# Mutating a nanobody against a GIY-YIG nuclease family protein

The target is a GIY-YIG nuclease family protein from the Bacteroidota/Chlorobiota group.

Target sequence: MNFVYVLKSQQDGKRYIGLTNNLEKRLRQHNSGKVKSTKNRRPFSLVYYEEFEDRSEAAQREKFFKTGKGREFLNNKLMVL

Starting nanobody binder, numbered sequentially rather than by an antibody scheme: QVQLQESGGGLVQAGGSLRLSCTTSGLTRSFVAVSWFRQAPGEEREFVGAIRLIGGYTDYADSVKGRFTISRDNAKNTFYLQMNSLKTEDTAVYYCAALRAGSRGLPDPEYYWGQGTQVTVSS

The two are predicted to dock like this:
């Protein structure tokens, strides 16, 4: 199972978008400082994710969330997060 | 089929405290958060706070921050909203809601709502 996930930084309030096969492990990696790109923005909360059997579809969805239209989708669908 | 039922509402004097409960069933791994919302008569539904089901982080609206606390009792499948230092403007129907992640392909995230419980704060 592949997960496209959305984190929110508690330091800056901004999102981070990623892809993993294990949400709980990946969140711990981010919050323990093992991910260089997010180390200085900790802590993070997991605010949303989507499941995919097909990794190719998950990768396309990850790219979509990183676009302006993807950001509009997240803003409109997730109410107040 | 997820079900949520709020309880614990009532009448309380300003400055007082009240704890609401949200008893859940069917809260599968596809759910990402349990949230509290409130709605006063003639107003739109307002976000109060949320707890993330993975990681346990909480967020609160500015109007309640420092006064309200969300917690979870996994053994009872219950989420709590502890409301302290209540004000008359906190008077509303309080709802708990669960946010389901989207499904495969063309996912649409969806909120599932409880029936609500009335909180009335008198001066």
């Amino acid at each position: 199972m592949n997960f496209v996930y959305v984190l929110k930084s508690q330091q800056d309030g901004k999102r981070y978008i990623g892809l993993t096969n294990n949400l709980e492990k990946r969140l711990r990696q981010h919050n323990s400082g093992k991910v260089k790109s997010t180390k200085n923005r900790r802590p993070f909360s997991l605010v949303y994710y989507e499941e995919f059997e097909d990794r190719s579809e998950a990768a396309q969805r990850e790219k979509f969330f990183k676009t302006g239209k993807g950001r509009e989708f997240l803003n409109n669908k997730l109410m107040v997060l | 089929q997820v079900q949520l039922q709020e309880s614990g509402g009532g009448l309380v004097q300003a400055g007082g405290s009240l704890r609401l409960s949200c008893t859940t069933s069917g809260l599968t791994r596809s759910f990402v958060a349990v949230s509290w919302f409130r709605q006063a008569p003639g107003e739109e539904r307002e976000f109060v706070g949320a707890i993330r089901l993975i990681g346990g982080y909480t967020d609160y609206a500015d109007s309640v921050k420092g006064r309200f606390t969300i917690s979870r009792d996994n053994a009872k499948n219950t989420f709590y909203l502890q409301m302290n230092s209540l004000k008359t403007e906190d008077t509303a129907v309080y709802y708990c809601a669960a946010l389901r992640a989207g499904s495969r392909g063309l996912p649409d995230p969806e909120y599932y709502w409880g029936q609500g419980t009335q909180v009335t704060v008198s001066s």

All structures and outcomes here are computed predictions, and none has been tested by experiment.

1. In the starting binder, S30 in CDR1 only grazes target Y49, while R52 in CDR2 rests against target L46 and V47. Does pairing S30D with R52K do anything to predicted binding? Result: Yes, it weakens it. The variant has no reliable docked structure, so its contacts cannot be read. An added negative charge and the loss of arginine's broad, flat tip are both possible causes. The starting design remains the current lead.

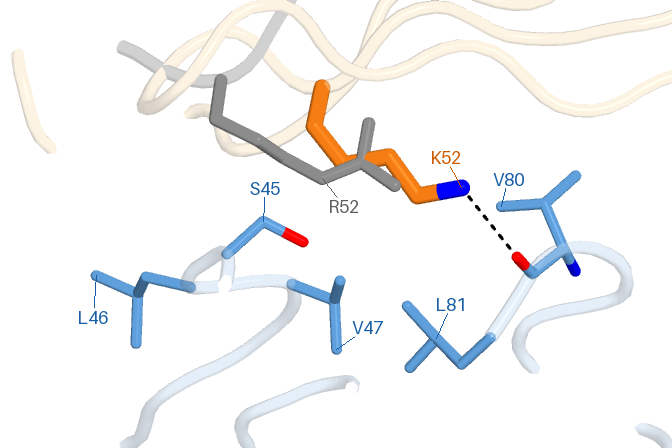
R52K near target L46 and V47, with the old side chain in gray, the new one in orange and target residues in blue. In every panel, a dashed line is a polar contact in that particular model; some don't hold up in repeat predictions, and the text doesn't count them.

2. In CDR3, R104 forms a salt bridge with target E53, and P109 nestles among target Y48, F73, K77 and L78. Is the R104K and P109F variant predicted to be affinity-enhancing, affinity-reducing or neutral? Result: Affinity-reducing, and it is dropped. It cannot be placed on the target with confidence. Lysine keeps the charge, whereas phenylalanine replaces a compact, rigid ring with a bulky side chain. That makes P109F the likelier cause, though neither mutation is tested alone.

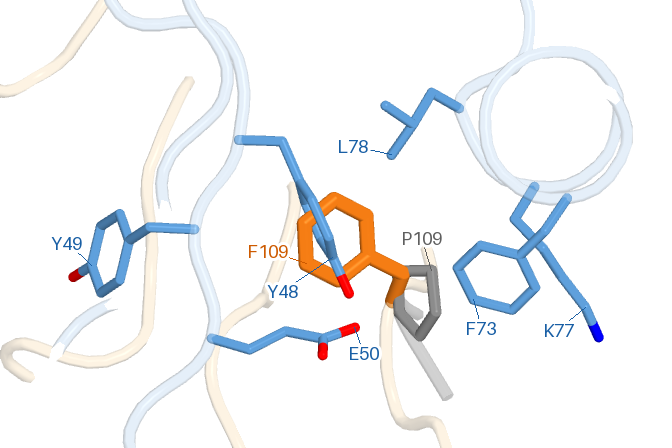
P109F laid onto the earlier design's pose, beside target Y48, F73, K77 and L78.

3. D59 in CDR2 makes only glancing contact with target K8 and Q10. Is D59W likely to harm binding? Result: Yes, it is predicted to be harmful and is not kept. No dependable binding position emerges. A large aromatic ring may suit these polar neighbours less well than a small acid that complements the lysine.

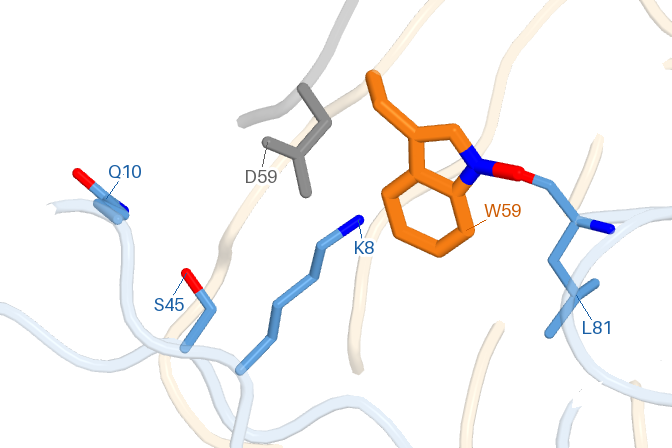
D59W near target K8 and Q10.

4. G102 in CDR3 makes a backbone hydrogen bond to target Y48. Does G102R make this a better binder? Result: Yes, it is predicted to, and the variant becomes the current lead. R102 keeps the hydrogen bond and lies against target E50 and R61, while binder V32 and A101 gain contact with target Y48. The added contact and the nearby acid probably outweigh any repulsion from target R61.

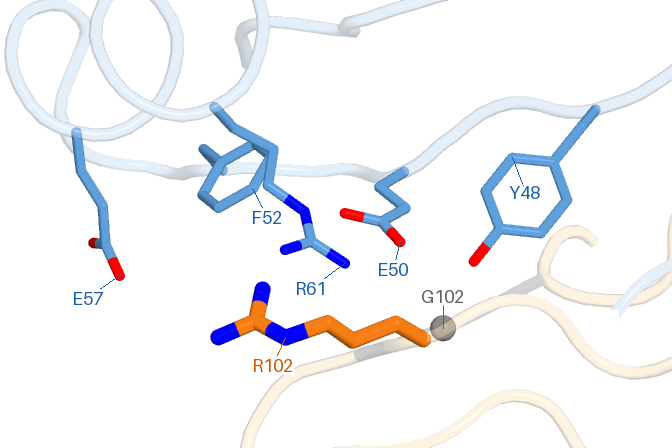
G102R with target Y48, E50 and R61.

5. A101 in CDR3 now sits against target Y48. Is A101S harmful or helpful to the modelled complex? Result: Neither; it is roughly neutral, and alanine stays. Serine keeps that contact and adds a hydrogen bond to the backbone of target Y49. The bond may only repay the cost of taking a hydroxyl out of water.

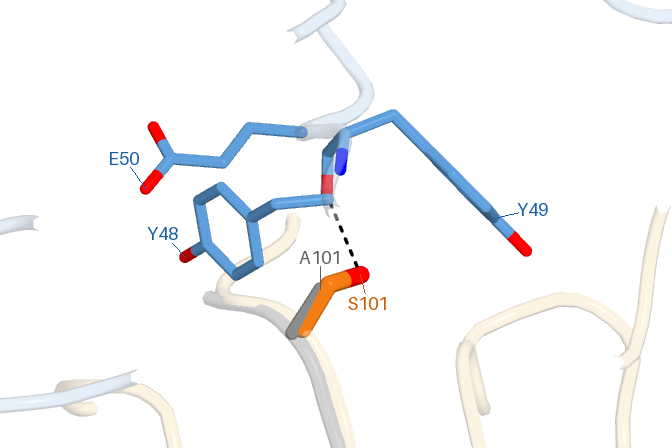
A101S beside target Y48 and Y49.

6. In the current lead, R52 leans on target V47. Does R52W change predicted binding? Result: Yes, it weakens it, so arginine stays. Tryptophan touches target V47 and V80, and binder S103 meets target E51. However, the backbone hydrogen bonds from binder F31 to target Y49 and from binder R102 to target Y48 are lost. The large double ring probably nudges the loops away from the target's strand.

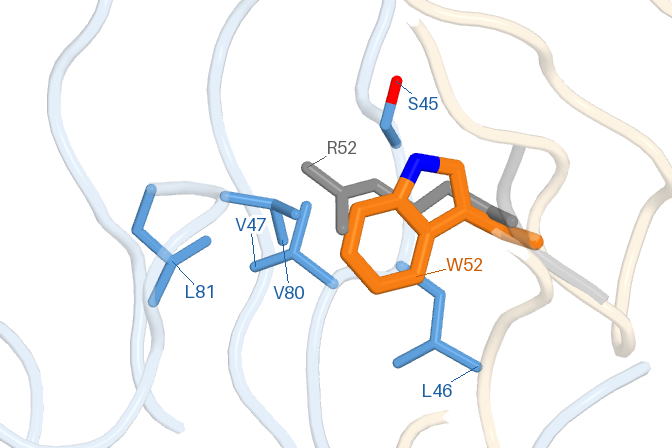
R52W with target V47 and V80.

7. Along from R52 and its contact with target V47, I54 in CDR2 fits among target L23, E24, L46 and Y49. Should R52K with I54V be classed as affinity-enhancing, affinity-reducing or neutral? Result: Affinity-reducing in the prediction, and the current lead stands. K52 touches target V47 and L81. V54 keeps target L46 and Y49 but no longer reaches L23 and E24 on the helix, and binder Y57 loses target F44. The shorter valine may leave its pocket underfilled, although the lysine could also contribute.

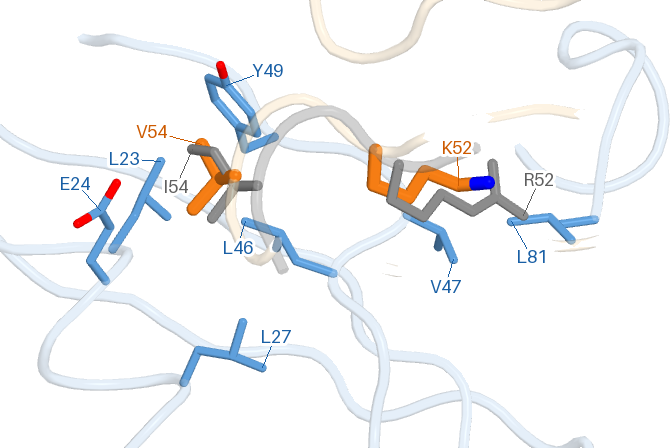
I54V and R52K with target L23, E24, L46, V47, Y49 and L81.

8. L99 in CDR3 just brushes target L78. Is L99F likely to be harmful to binding? Result: No, it is predicted to be beneficial and joins G102R in the current lead. F99 presses against both target Y48 and L78. Binder Y57 also gains a hydrogen bond to target Q10 and loses contact with target F44. The aromatic ring probably fills hydrophobic space that leucine leaves open.

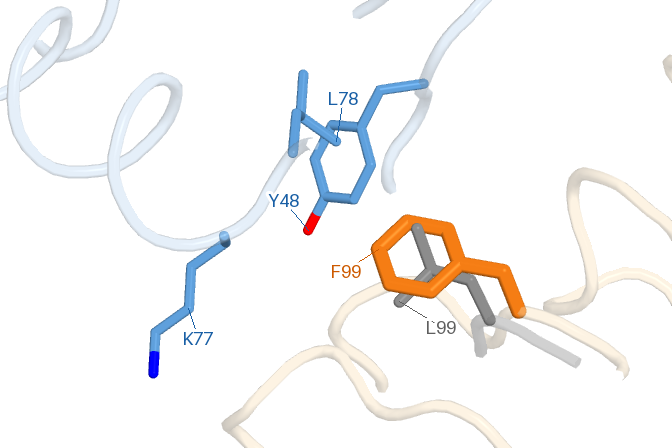
L99F with target Y48 and L78.

9. R29 in CDR1 lies against target F3 and hydrogen-bonds through its backbone to target Y49, while P109 contacts target Y48, F73 and K77. Do R29F and P109I together make a better binder? Result: No, a far worse one by prediction, and both are discarded. The modelled docking becomes unreliable. Losing a long, charged side chain or the proline that shapes CDR3 could each be responsible.

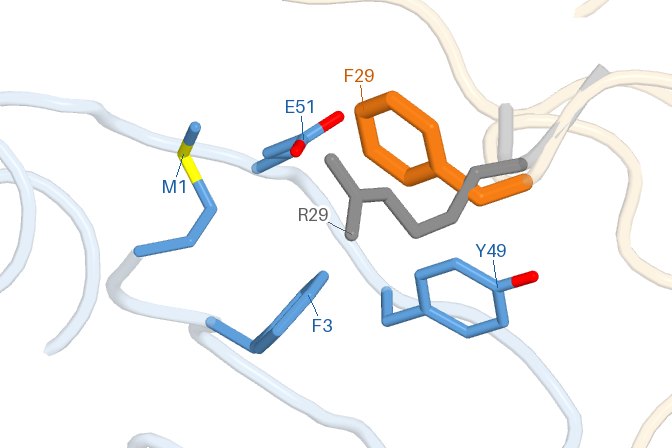
R29F laid onto the earlier design's pose, near target F3, Y49 and E51.

10. A101 still touches target Y48, which now also contacts binder F99. Is A101S harmful or helpful in this setting? Result: It is predicted to be harmful and is not adopted. Serine again keeps target Y48 and bonds to the backbone of target Y49, and binder R104 gains contact with target E53. These contacts do not explain the decline.

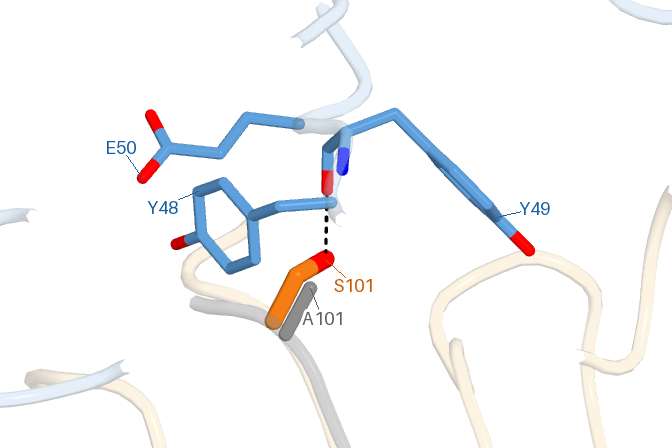
A101S with target Y48, Y49 and E50.

11. R29 provides contact with target F3 and a backbone hydrogen bond to target Y49. Does R29L alone do anything to predicted binding? Result: Yes, it weakens it greatly, and R29 stays. No trustworthy complex is obtained. Leucine could in principle make the same backbone bond, so arginine's reach or charge probably matters. This also fits variant 9, where another hydrophobic residue takes this position.

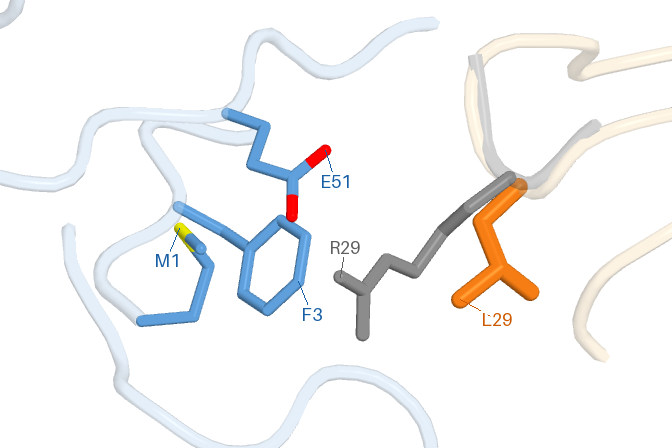
R29L laid onto the earlier design's pose, near target M1, F3 and E51.

12. R52 still rests on the hydrophobic target residue V47. Is R52L expected to enhance affinity, reduce it or be neutral? Result: A large predicted reduction, so it is rejected. The binder shifts, and L52 contacts target L46, V47, Y48 and Y49. Binder R29 meets target E51, binder Y57 meets target V47, and binder I54 forms a backbone hydrogen bond to target Y49. But binder R29 and F31 lose their backbone bonds to that tyrosine, and I54 leaves target E24. The new contacts apparently cannot make up for displacing CDR1.

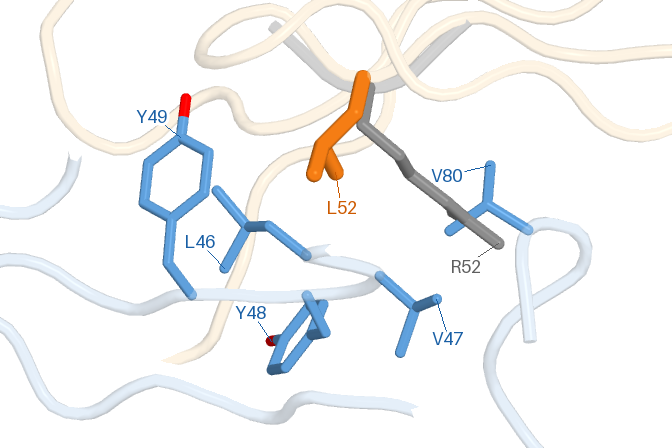
R52L with the old binder laid onto the new pose, beside target L46, V47, Y48 and Y49.

13. I54 spans target L23 and E24 on the helix and L46 and Y49 on the strand. Is I54V on its own likely to harm binding? Result: Yes, it is predicted to be very harmful, and isoleucine stays. The binder no longer settles into a convincing position. Valine is only one carbon smaller, but variant 7 suggests that this carbon is needed to reach the helix. The contacts do not explain why that earlier pair suffers less.

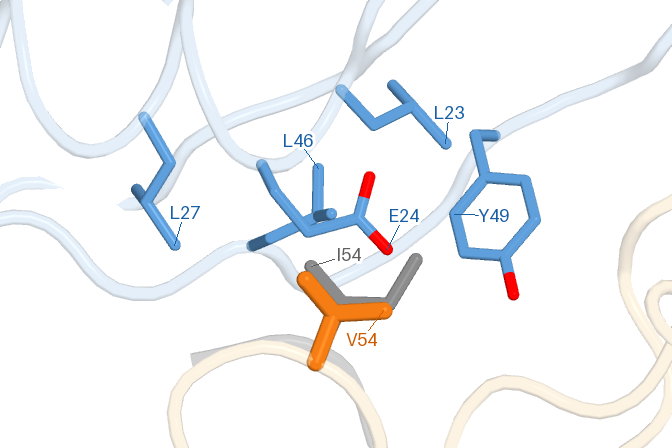
I54V laid onto the earlier design's pose, among target L23, E24, L46 and Y49.

14. R102 bonds through its backbone to target Y48 and touches target E50 and R61, while Y111 in CDR3 contacts target M79. Do R102I and Y111F make this a better binder? Result: No, predicted binding is about the same, and the current lead is unchanged. I102 contacts target E50 and F52, without the backbone bond or the like-charge pairing. F111 lies against target V80 and L81. Binder S35 hydrogen-bonds to the backbone of target V80, binder F37 touches that valine, and binder A50 touches target L81. Meanwhile binder Y57 loses target Q10 and binder F99 loses target L78. Gains at the target's tail may offset the losses, but the mutations cannot be judged separately.

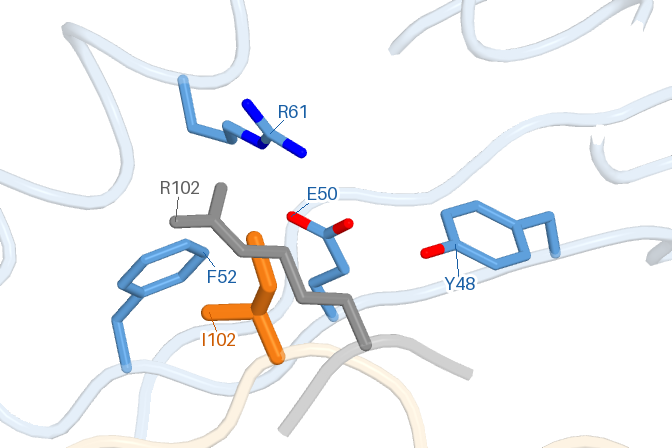
R102I with target Y48, E50, F52 and R61.

15. In CDR2, R52 contacts target V47, and Y57 touches target Q10 and S45, with a hydrogen bond to the glutamine. Is R52Y with Y57N harmful or helpful to the complex? Result: Helpful, according to the prediction, and both enter the current lead. Y52 stretches along target S45, L46 and V47, while N57 keeps only target S45. Salt bridges appear between binder D59 and target K8, and between binder R102 and target E50. Tyrosine may cover the strand without the disruption seen with tryptophan or leucine, perhaps helped by a smaller neighbour at 57. Neither mutation can take the credit alone.

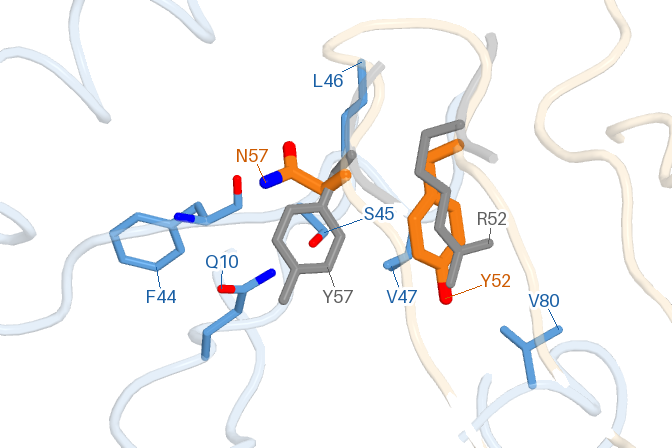
R52Y and Y57N with target Q10, S45, L46 and V47.

16. With CDR2 altered, A101 remains against target Y48. Does A101S now affect predicted binding? Result: Not really; it is neutral and is left out. The hydrogen bond to the backbone of target Y49 returns, while binder R102 loses its salt bridge with target E50. In none of these settings does the extra bond bring a gain, which suggests that a hydroxyl here costs at least as much as it provides.

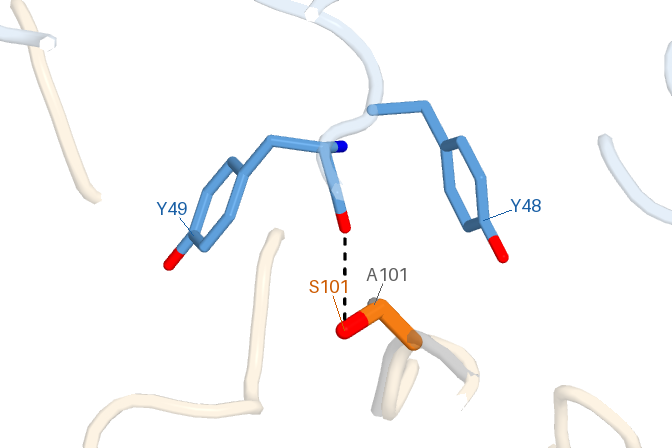
A101S next to target Y48 and Y49.

17. G105 in CDR3 has no consistent contact with the target. Would G105T be affinity-enhancing, affinity-reducing or neutral? Result: Neutral in the prediction, so the current lead keeps glycine. Threonine makes no lasting contact either, and the salt bridge between binder R102 and target E50 disappears. The position probably tolerates the mutation because it lies off the interface.

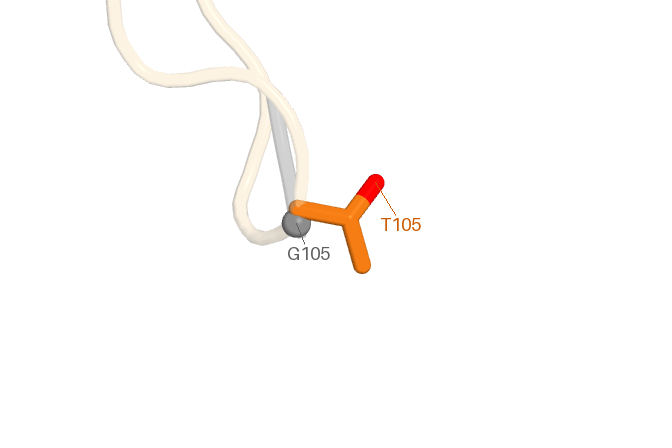
G105T, with no target residue close enough to be drawn.

18. Like G105, A50 in CDR2 makes no regular contact with the target. Is A50L combined with G105T likely to harm binding? Result: No, the pair is predicted to be beneficial, and both are kept. L50 reaches target V80, T105 remains off the interface, and binder D59 loses its salt bridge with target K8. Because G105T alone is neutral on the same design, the gain probably comes from leucine's hydrophobic contact with the target's tail.

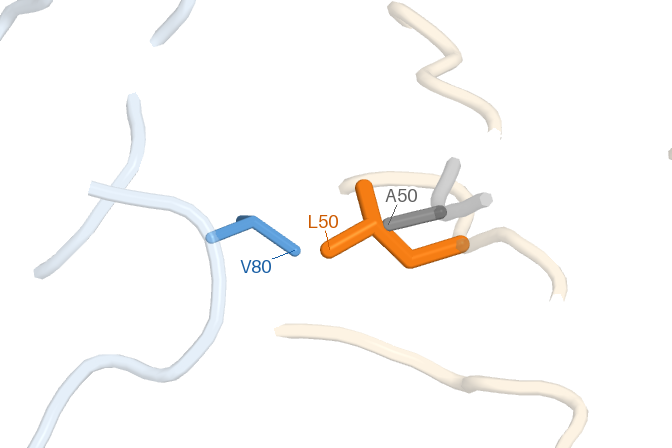
A50L beside target V80.

Variant 18 is the best design overall. It carries A50L, R52Y, Y57N, L99F, G102R and G105T, has a confidently modelled interface, and is predicted to bind far better than the starting nanobody.

Final sequence: QVQLQESGGGLVQAGGSLRLSCTTSGLTRSFVAVSWFRQAPGEEREFVGLIYLIGGNTDYADSVKGRFTISRDNAKNTFYLQMNSLKTEDTAVYYCAAFRARSRTLPDPEYYWGQGTQVTVSS

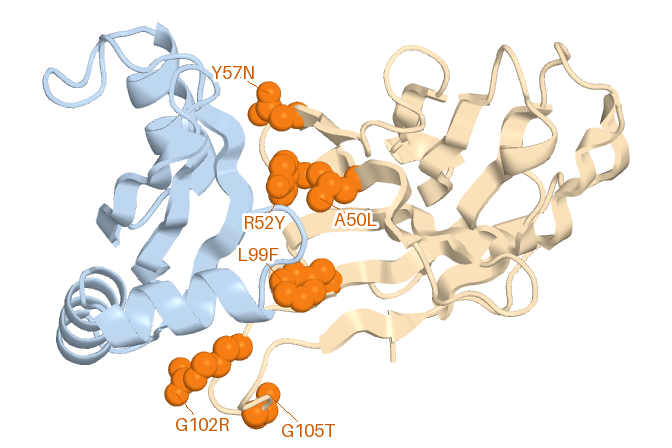
The whole final complex, with the target in pale blue, the binder in pale orange and side chains that differ from the start as orange spheres.

The predictions favor a binder that holds the target's strand from S45 to E50. Binder R29 and F31 make backbone hydrogen bonds to target Y49, and binder R102 makes one to target Y48. Nonpolar side chains surround target Y48: binder V32, a small A101, an aromatic F99 and a compact P109, which also meets target F73 and K77. In CDR2, the favored arrangement has isoleucine at 54 bridging strand and helix, tyrosine at 52 paired with asparagine at 57, and leucine at 50 joining framework F47 against target V80.

Around this core, the final model pairs opposite charges: binder R29 with target E24, binder R102 with target E50, and binder D108 with target K77. Arginine at 102 is favored over glycine, although isoleucine does about as well when accompanied by Y111F.

The predictions argue against a hydrophobic replacement for R29, a shorter side chain at 54, tryptophan at 59, and tryptophan or leucine at 52. Lysine at 52 and replacements for P109 also fare poorly, though they are tested only in pairs, and serine at 101 offers no gain. Added contact is favored where it fills open space and leaves the backbone hydrogen bonds to the target's strand intact.